Client: The target is the E component of the type III secretion system needle from Rhodobacterales.

Target sequence: MTTLPDPRIEACAKARLIETRAQAIAGFARQLSDIRDPTSIQPEEWVSYSQSLEALLKEITDDVETVISKAQHAI

Starting antibody Fv, numbered sequentially along each chain: VH: EVQLVESGGGLVQPGGSLRLSCAASGFTISDYSMHWVRQAPGKGLEWVAVVNPEDGSTNYADSVKGRFTISADTSKNTAYLQMNSLRAEDTAVYYCSRTDLDSRWYFDYWGQGTLVTVSS VL: DIQMTQSPSSLSASVGDRVTITCRASQDYTFFVAWYQQKPGKAPKLLIYSNRILQSGVPSRFSGSRSGTDFTLTISSLQPEDFATYYCQQYDFVSGLYTFGQGTKVEIK

This is the structural model for those sequences.
């Protein structure tokens, strides 16, 4: 018997992914705040840090949109 | 000049034990995290373990957890890997490496490696 | 359970060719990839860290980039000394684990 995935199950799975990504961002941000000598980090590396944060935040935003969509279709 | 020199490799039977050493020069290991990374013959790289000499914290790959113990002696500027309950799949060249405490996500210097062979 | 899947597993190219090696992270929260070169019988050597930053002494023909979960190493004009195996590597800020790709062997025609 083939059924479509329950949108509530899919939304919960996406919420777990959002939690894991938020933990990863928090871990990275903590390491940035704990840098002993920020001037020893090359400017290009700081740019890469910013690009990586932006990319991961976009993934979270996309997942939030998916959770909203799945919740709407469950009603 | 940063150098890492591994030693202590050799032939050992399954179930045996071996202790590897990584002597560091050109830097103070308490300023870094020290790592072991291994490579089975003809295979890729596998991270094994890390120790942070500053706070003594460690982490291990699942494949070695409970069998291997990483440690550091800052007075000797040396890191160690105690390998117990060795298996054939532990046969590899074992490299010592380091990560910066501020930028801990890449390995900038590596030793030459020491070969561990686990065979009957 | 983060995996780094490299492609291709091997390639053969001529001097002067543009070569691209890709690593795909199994998780979409991988921040950084480092790239290493390993020649037969030698230890790995860091080429690129933090996705695109060249290690000191690395020729400018090497470059790196990220697009989503895909991380690439590019050699803009392959040289004879670039015969080697290349590995990507990530660090998981949540688990504190390090993971390597399986490697890509580059052979010079």
């Amino acid at each position: 018997m083939t059924t479509l995935p329950d949108p509530r199950i899919e939304a919960c799975a996406k919420a777990r992914l959002i939690e894991t990504r938020a933990q990863a961002i928090a871990g990275f941000a903590r390491q940035l705040s704990d840098i002993r000598d920020p001037t020893s980090i090359q400017p290009e590396e700081w740019v890469s840090y910013s690009q990586s944060l932006e990319a991961l935040l976009k993934e979270i935003t996309d997942d939030v949109e998916t959770v909203i969509s799945k919740a709407q279709h469950a009603i | 000049e940063v150098q890492l020199v591994e030693s202590g490799g050799g032939l050992v039977q399954p179930g045996g034990s071996l202790r590897l050493s990584c002597a560091a020069s050109g830097f103070t290991i308490s300023d870094y995290s020290m790592h072991w990374v291994r490579q089975a013959p003809g295979k890729g790289l596998e991270w094994v373990a890390v120790v942070n000499p500053e706070d003594g914290s460690t982490n291990y790959a699942d494949s070695v957890k409970g069998r291997f113990t990483i440690s550091a002696d800052t007075s000797k500027n040396t890191a160690y890997l105690q390998m117990n309950s060795l298996r054939a799949e532990d046969t590899a060249v074992y490299y010592c490496s380091r990560t910066d405490l501020d930028s801990r996500w890449y390995f900038d210097y590596w030793g030459q490696g020491t070969l561990v062979t686990v065979s009957s | 359970d983060i995996q780094m899947t490299q492609s291709p597993s091997s390639l053969s190219a001529s001097v002067g060719d543009r070569v691209t090696i890709t690593c795909r992270a199994s998780q979409d929260y991988t921040f950084f990839v480092a790239w290493y070169q390993q020649k037969p019988g030698k230890a790995p050597k860091l080429l690129i860290y933090s996705n695109r930053i060249l290690q000191s002494g690395v020729p400018s023909r090497f470059s790196g980039s990220r697009s989503g979960t895909d991380f690439t190493l590019t050699i803009s004009s392959l040289q004879p000394e670039d015969f080697a195996t290349y590995y990507c590597q990530q660090y998981d800020f949540v688990s504190g684990l390090y993971t390597f790709g399986q490697g890509t062997k580059v052979e010079i025609k």

Consultant: Every structure and outcome here is a model's prediction, not an experimental measurement.

Client: In the first trial, how's binding affected by light p.Tyr29Leu/p.Phe31Val/p.Ile53Ala?

Consultant: Negatively, by prediction. Originally, light Tyr29 rests on target Thr20, Arg21, Ala24 and Leu56, light Phe31 covers a largely hydrophobic patch around target Phe28 and Leu56, and light Ile53 meets target Glu44. The variant has no reliable pose. Smaller side chains may cover too little, but none can be blamed individually. The starting design remains the incumbent.

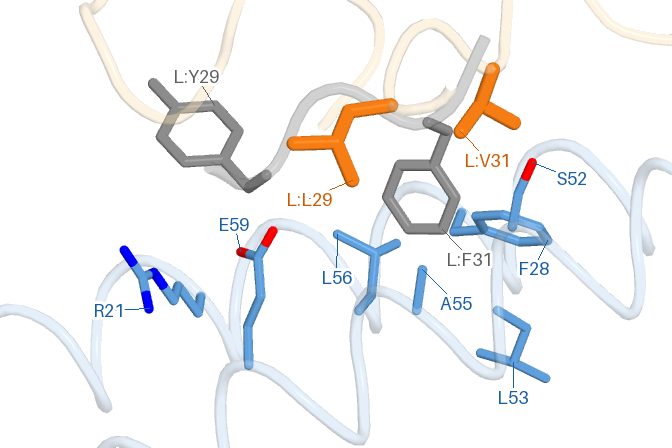
Light p.Tyr29Leu/p.Phe31Val, with old side chains gray, new ones orange, and target residues including Arg21, Phe28 and Leu56 blue. Throughout, dashed lines are the polar contacts of just the one model drawn; the text goes by what most predictions agree on, which may be fewer bonds.

Client: Is binding worse or better with light p.Val94Ile?

Consultant: Better, in the model, making this the incumbent. Isoleucine keeps valine's contacts with target Gln23 and Ala24 and also reaches Thr20. Its extra carbon probably improves packing against that helix, although light Tyr29 loses touch with target Leu56.

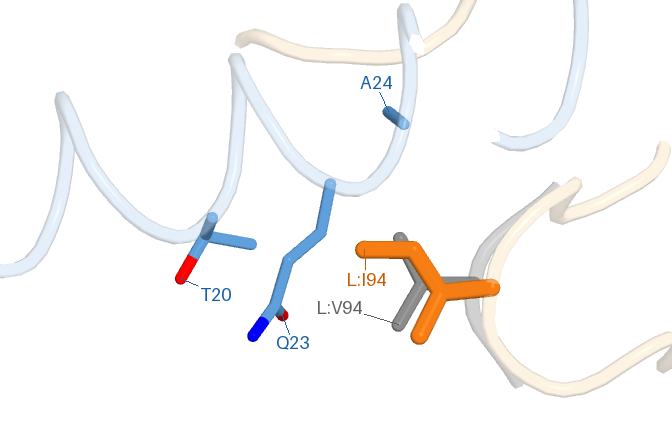
Light p.Val94Ile beside target Thr20, Gln23 and Ala24.

Client: Assess whether light p.Tyr49His/p.Arg52Lys damages binding.

Consultant: It does; predicted binding suffers, so both are dropped. Light Tyr49, in the framework, lies against target Glu45, and light Arg52 hydrogen-bonds to target Gln51. The variant cannot be placed confidently, leaving the cause unclear.

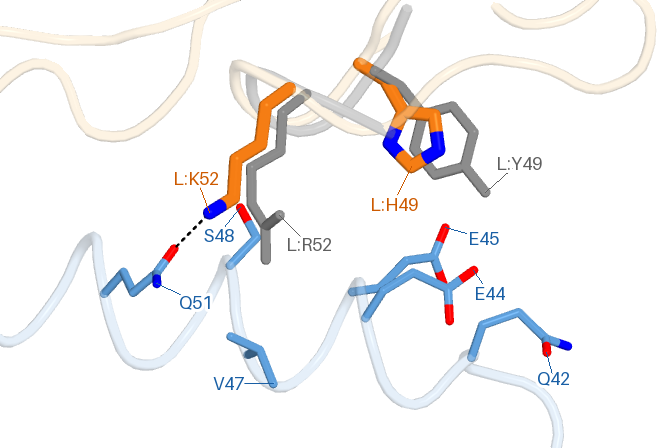
Light p.Tyr49His/p.Arg52Lys near target Glu45, Ser48 and Gln51.

Client: Is light p.Tyr29Asp/p.Tyr49Trp likely to gain or lose affinity?

Consultant: Likely to lose a great deal, the model says, so the incumbent stays. Aspartate replaces a ring lying on target Thr20, Arg21 and Ala24 with a short, charged group, while tryptophan adds bulk beside target Glu45. Either could hurt, and there is no dependable pose to consult.

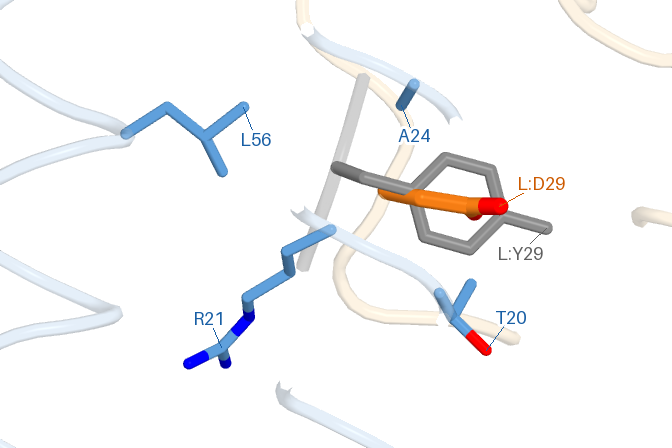
Light p.Tyr29Asp with target Thr20, Arg21, Ala24 and Leu56.

Client: Does heavy p.Glu54Asp/p.Asp102Tyr with light p.Ser50Met show enhanced affinity over the incumbent?

Consultant: No, predicted affinity is sharply diminished, and none is kept. In the incumbent, heavy Glu54 forms a salt bridge with target Arg36, heavy Asp102 hydrogen-bonds to the backbone of target Arg36 and Asp37, and light Ser50 bonds to target Glu45 and Ser48. Tyrosine and methionine may crowd these small polar sites, though their placement is uncertain.

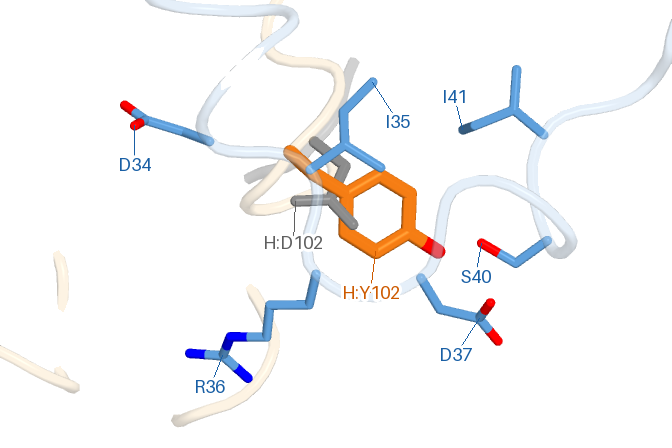
Heavy p.Asp102Tyr near target Ile35, Arg36 and Asp37.

Client: Characterise the effect of heavy p.Trp105Leu with light p.Ile94Gln.

Consultant: Strongly unfavourable: modelled binding suffers, and the incumbent stands. Heavy Trp105 sits against target Phe28 and Tyr49, and light Ile94 against target Thr20, Gln23 and Ala24. No trustworthy pose emerges, but shrinking one and making the other polar plausibly weakens hydrophobic packing.

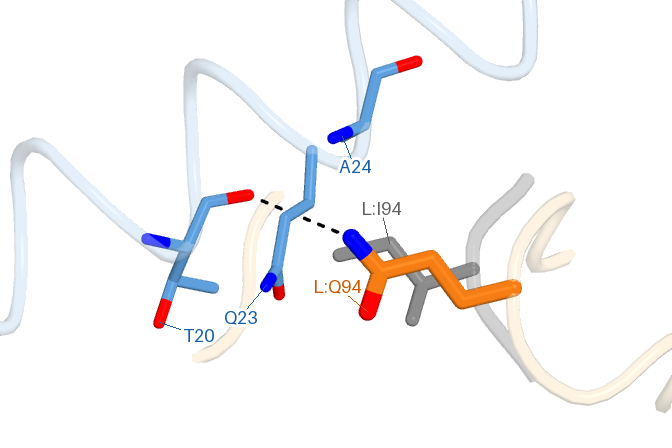
Light p.Ile94Gln beside target Thr20, Gln23 and Ala24.

Client: How's binding affected by heavy p.Leu101Tyr with light p.Phe31Leu?

Consultant: Positively, by prediction, and both join the incumbent. Heavy Tyr101 retains the contact with target Arg36 and adds a backbone hydrogen bond to target Gln31, which heavy Asp102 and Trp105 now also reach. Light Leu31 gives up target Ala24, Ile25 and Leu53 but holds Phe28, Ser52 and Leu56. CDR-H3 may settle better, despite heavy Ser103 losing its bond to target Tyr49, but neither substitution earns sole credit.

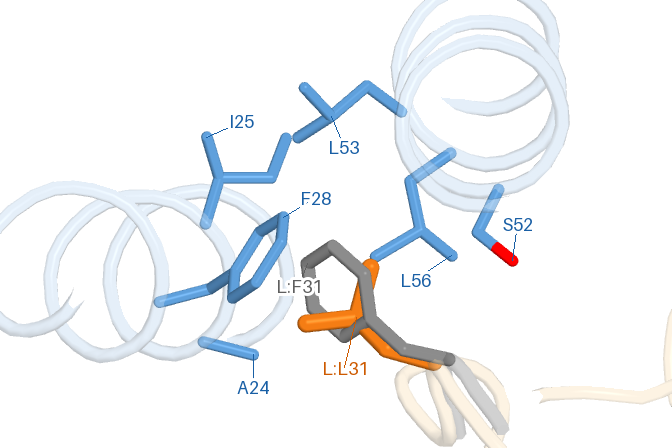
Light p.Phe31Leu among target Ala24, Phe28, Ser52 and Leu56.

Client: Is binding worse or better with light p.Tyr49His alone?

Consultant: Neither; predicted binding is about unchanged, so tyrosine stays. Histidine still lies against target Glu45 and adds a hydrogen bond to it, which perhaps only offsets the smaller ring.

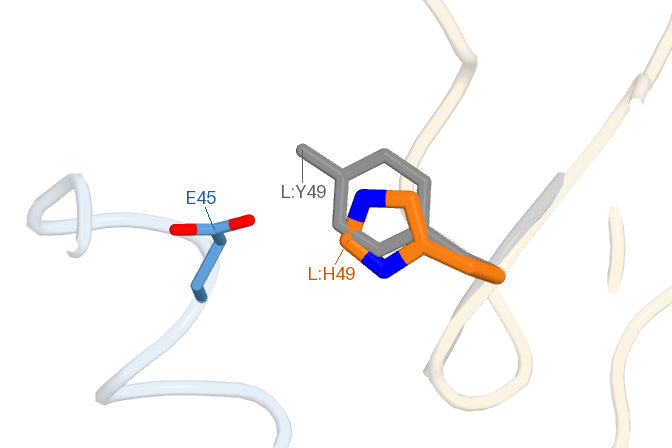
Light p.Tyr49His beside target Glu45.

Client: Assess whether heavy p.Asp102Asn/p.Ser103Thr with light p.Tyr49Arg damages binding.

Consultant: It doesn't; computed binding improves, and all three carry forward. Light Arg49 keeps the packing on target Glu45 and adds a salt bridge. Heavy Asn102 retains target Ile35 and the bond to Arg36's backbone but loses the one to Asp37's. Heavy Thr103, like serine, only grazes the target. Target Gln31 trades its heavy-chain hydrogen bonds for one from light Tyr91. The new charge pairing is a plausible cause, but it isn't isolated.

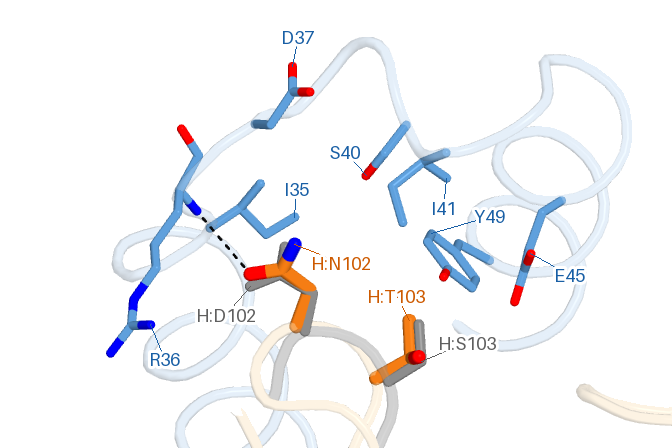
Heavy p.Asp102Asn/p.Ser103Thr near target Ile35, Arg36, Ile41 and Tyr49.

Client: Is light p.Ile53Gln likely to gain or lose affinity?

Consultant: It is expected to lose heavily, so isoleucine stays. Both side chains touch target Glu44, Glu45 and Ser48, so the contacts don't explain this. Possibly isoleucine suits the carbon portions of those residues, whereas glutamine pays a price for shedding water.

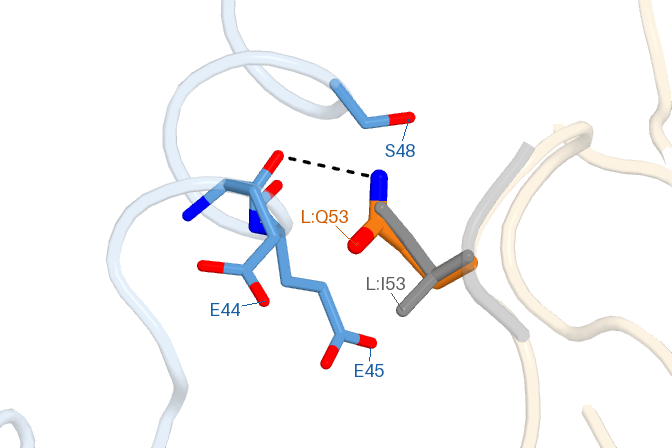
Light p.Ile53Gln with target Glu44, Glu45 and Ser48.

Client: Does light p.Tyr29Leu/p.Phe32Tyr/p.Phe93Leu show enhanced affinity over the incumbent?

Consultant: No, modelled affinity is greatly diminished, and the set is dropped. Both leucines lose the contact their aromatic predecessors make with target Ala24. Light Tyr32 keeps target Phe28 and Tyr49 but loses Ser52. Thinner packing on the helices probably outweighs new heavy-chain hydrogen bonds to target Arg36, Asp37 and Ser40.

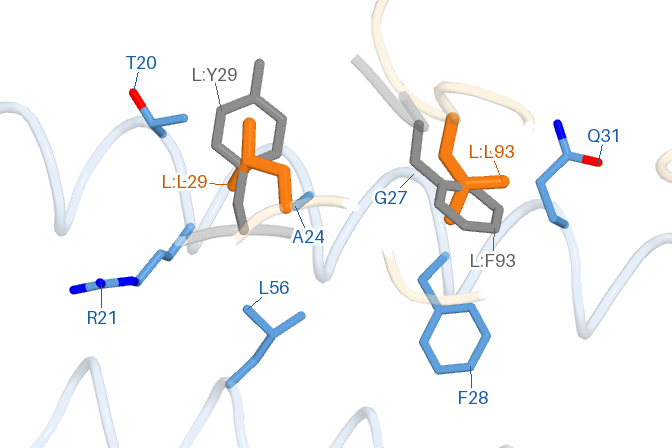
Light p.Tyr29Leu/p.Phe93Leu near target Arg21, Ala24, Phe28 and Gln31.

Client: Characterise the effect of heavy p.Asn102Tyr/p.Tyr106Phe with light p.Leu31Lys.

Consultant: Very unfavourable: predicted binding suffers, and nothing carries forward. Heavy Tyr106 only brushes target Glu45, so I suspect the others. Lysine brings charge to leucine's patch on target Phe28 and Leu56, and tyrosine may not fit where asparagine bonds to target Arg36's backbone. Without a credible pose, that remains inference.

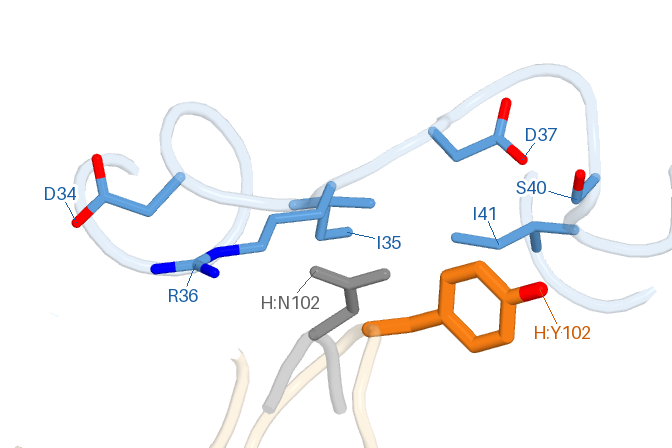
Heavy p.Asn102Tyr beside target Ile35, Arg36 and Asp37.

Client: How's binding affected by light p.Leu31Pro?

Consultant: Very negatively, in the model, so leucine stays. Proline keeps the contact with target Phe28 and the backbone bond to Ser52, but no longer packs against Ser52 or Leu56. Light Asp28 also loses its backbone bond to target Arg21. The compact, rigid ring probably underfills the patch and may distort CDR-L1.

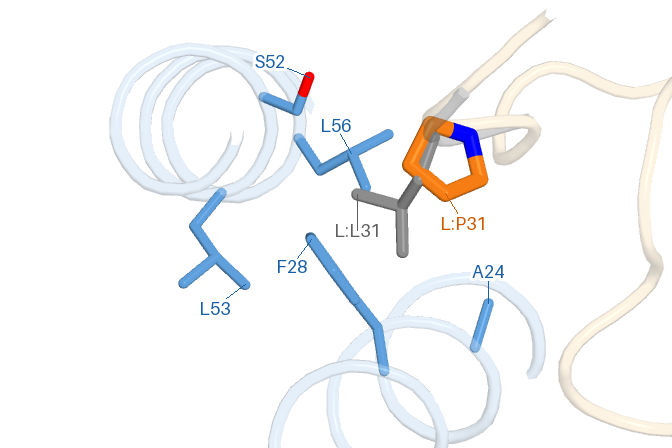
Light p.Leu31Pro among target Phe28, Ser52 and Leu56.

Client: Is binding worse or better with light p.Ser50Arg?

Consultant: Far worse, by prediction, so serine stays. It hydrogen-bonds to target Glu45 and, through its backbone, to target Ser48. Arginine yields no reliable pose despite the nearby negative charge. Limited room would account for this and fit the earlier trial containing methionine here.

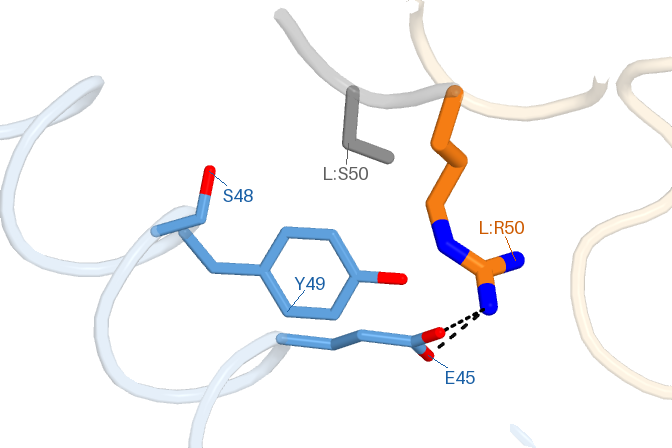
Light p.Ser50Arg with target Glu45, Ser48 and Tyr49.

Client: Assess whether heavy p.Asn102Asp with light p.Phe93Leu damages binding.

Consultant: It does; computed binding suffers, and the incumbent holds. Aspartate regains packing on target Arg36 and the bond to Asp37's backbone. However, light Phe93 spans target Ala24, Gly27, Phe28 and Gln31, while leucine reaches only Phe28. That lost coverage seems the likelier cause, though the substitutions aren't separated.

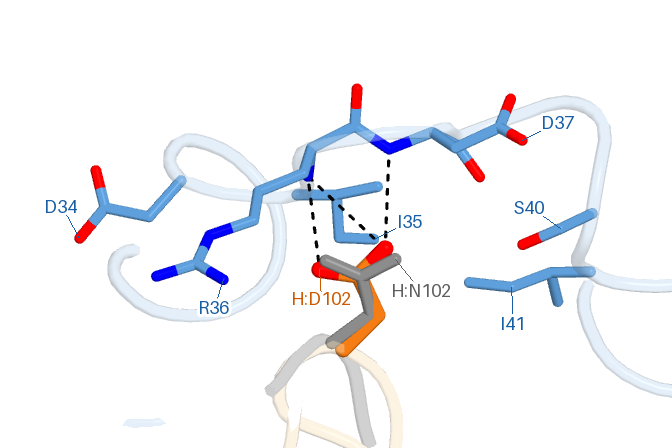
Heavy p.Asn102Asp near target Ile35, Arg36 and Asp37.

Client: Is heavy p.Glu54Trp likely to gain or lose affinity?

Consultant: Likely to gain, the model says, so it joins the incumbent. The contacts offer no explanation: this CDR-H2 position gives up a salt bridge with target Arg36, which tryptophan merely skims, and heavy Arg104 loses contact with target Gln31.

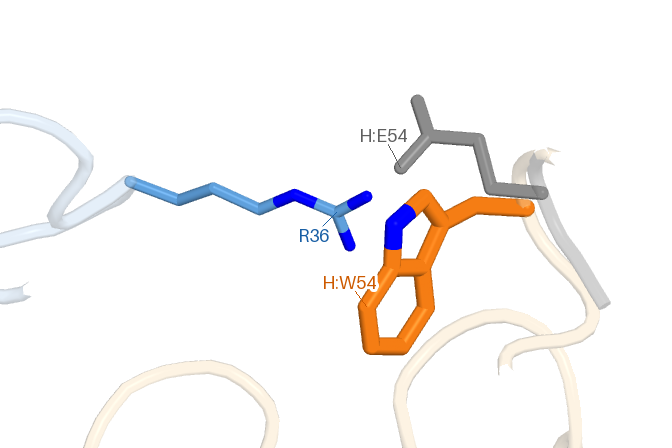
Heavy p.Glu54Trp beside target Arg36.

Client: Does light p.Arg52Asp show enhanced affinity over the incumbent?

Consultant: No, predicted affinity is comparable, so arginine stays. Packing against target Ser48 gives way to a hydrogen bond with it, while light Ser50 loses its bond to target Glu45. Positive charge seems dispensable here.

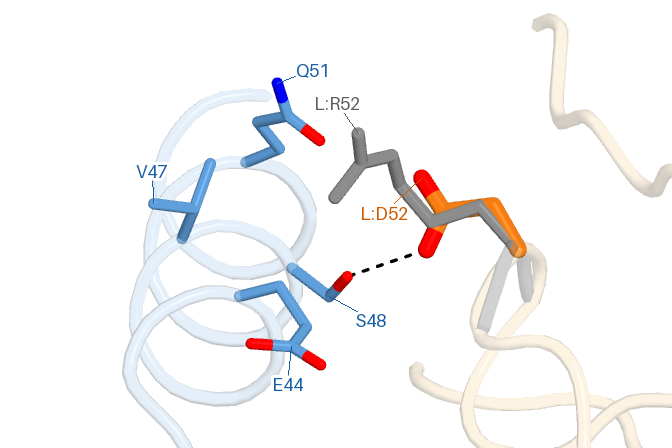
Light p.Arg52Asp with target Glu44, Val47, Ser48 and Gln51.

Client: Characterise the effect of light p.Tyr91Phe.

Consultant: Neutral: modelled binding is essentially unaltered, and tyrosine stays. Removing the hydroxyl swaps a hydrogen bond to target Gln31 for packing against it, while heavy-chain contacts around target Arg36 rearrange. That bond appears replaceable.

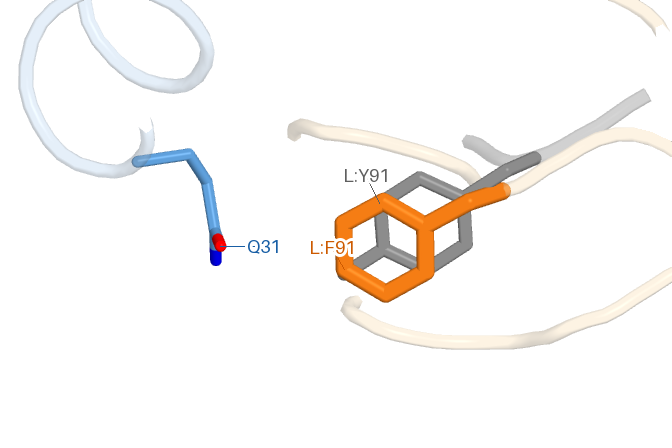
Light p.Tyr91Phe beside target Gln31.

Client: Which design is best overall?

Consultant: The one carrying heavy p.Glu54Trp/p.Leu101Tyr/p.Asp102Asn/p.Ser103Thr and light p.Phe31Leu/p.Tyr49Arg/p.Val94Ile. Its predicted binding is far better than the starting design's, with moderate confidence in the interface.

Its sequence: VH: EVQLVESGGGLVQPGGSLRLSCAASGFTISDYSMHWVRQAPGKGLEWVAVVNPWDGSTNYADSVKGRFTISADTSKNTAYLQMNSLRAEDTAVYYCSRTDYNTRWYFDYWGQGTLVTVSS VL: DIQMTQSPSSLSASVGDRVTITCRASQDYTLFVAWYQQKPGKAPKLLIRSNRILQSGVPSRFSGSRSGTDFTLTISSLQPEDFATYYCQQYDFISGLYTFGQGTKVEIK

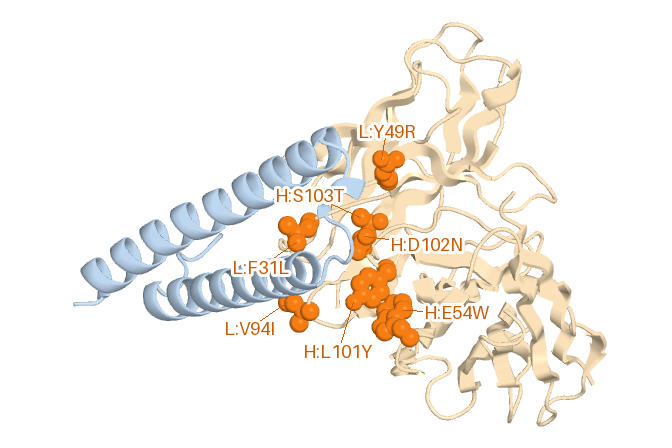
The final complex, with the target pale blue, the binder pale orange, and side chains differing from the start as orange spheres.

Client: What does this target want from a binder?

Consultant: The predictions favour broad hydrophobic coverage of its helices. Heavy Trp105 and light Phe32 and Phe93 bring aromatic rings to target Phe28, light Leu31 reaches from there to target Leu56, and light Tyr29 and Ile94 cover target Thr20 and Ala24.

Around target Glu44, Glu45 and Ser48, they favour a small polar residue at light 50 and nonpolar isoleucine at light 53, with light Arg49 supplying an opposite charge. At the target's Ile35 and Arg36 loop, heavy Tyr101 provides packing, compact heavy Asn102 a bond to the target backbone, and heavy Asp31 a salt bridge. Tryptophan beats glutamate at heavy 54, for unclear reasons.

The clearest things to avoid are proline at light 31, arginine at light 50 and glutamine at light 53. Combined trials also caution, less directly, against removing the rings at light 29, light 93 or heavy 105, charging light 31, or putting tyrosine at heavy 102. An extra hydrogen bond alone is no guarantee of better predicted binding.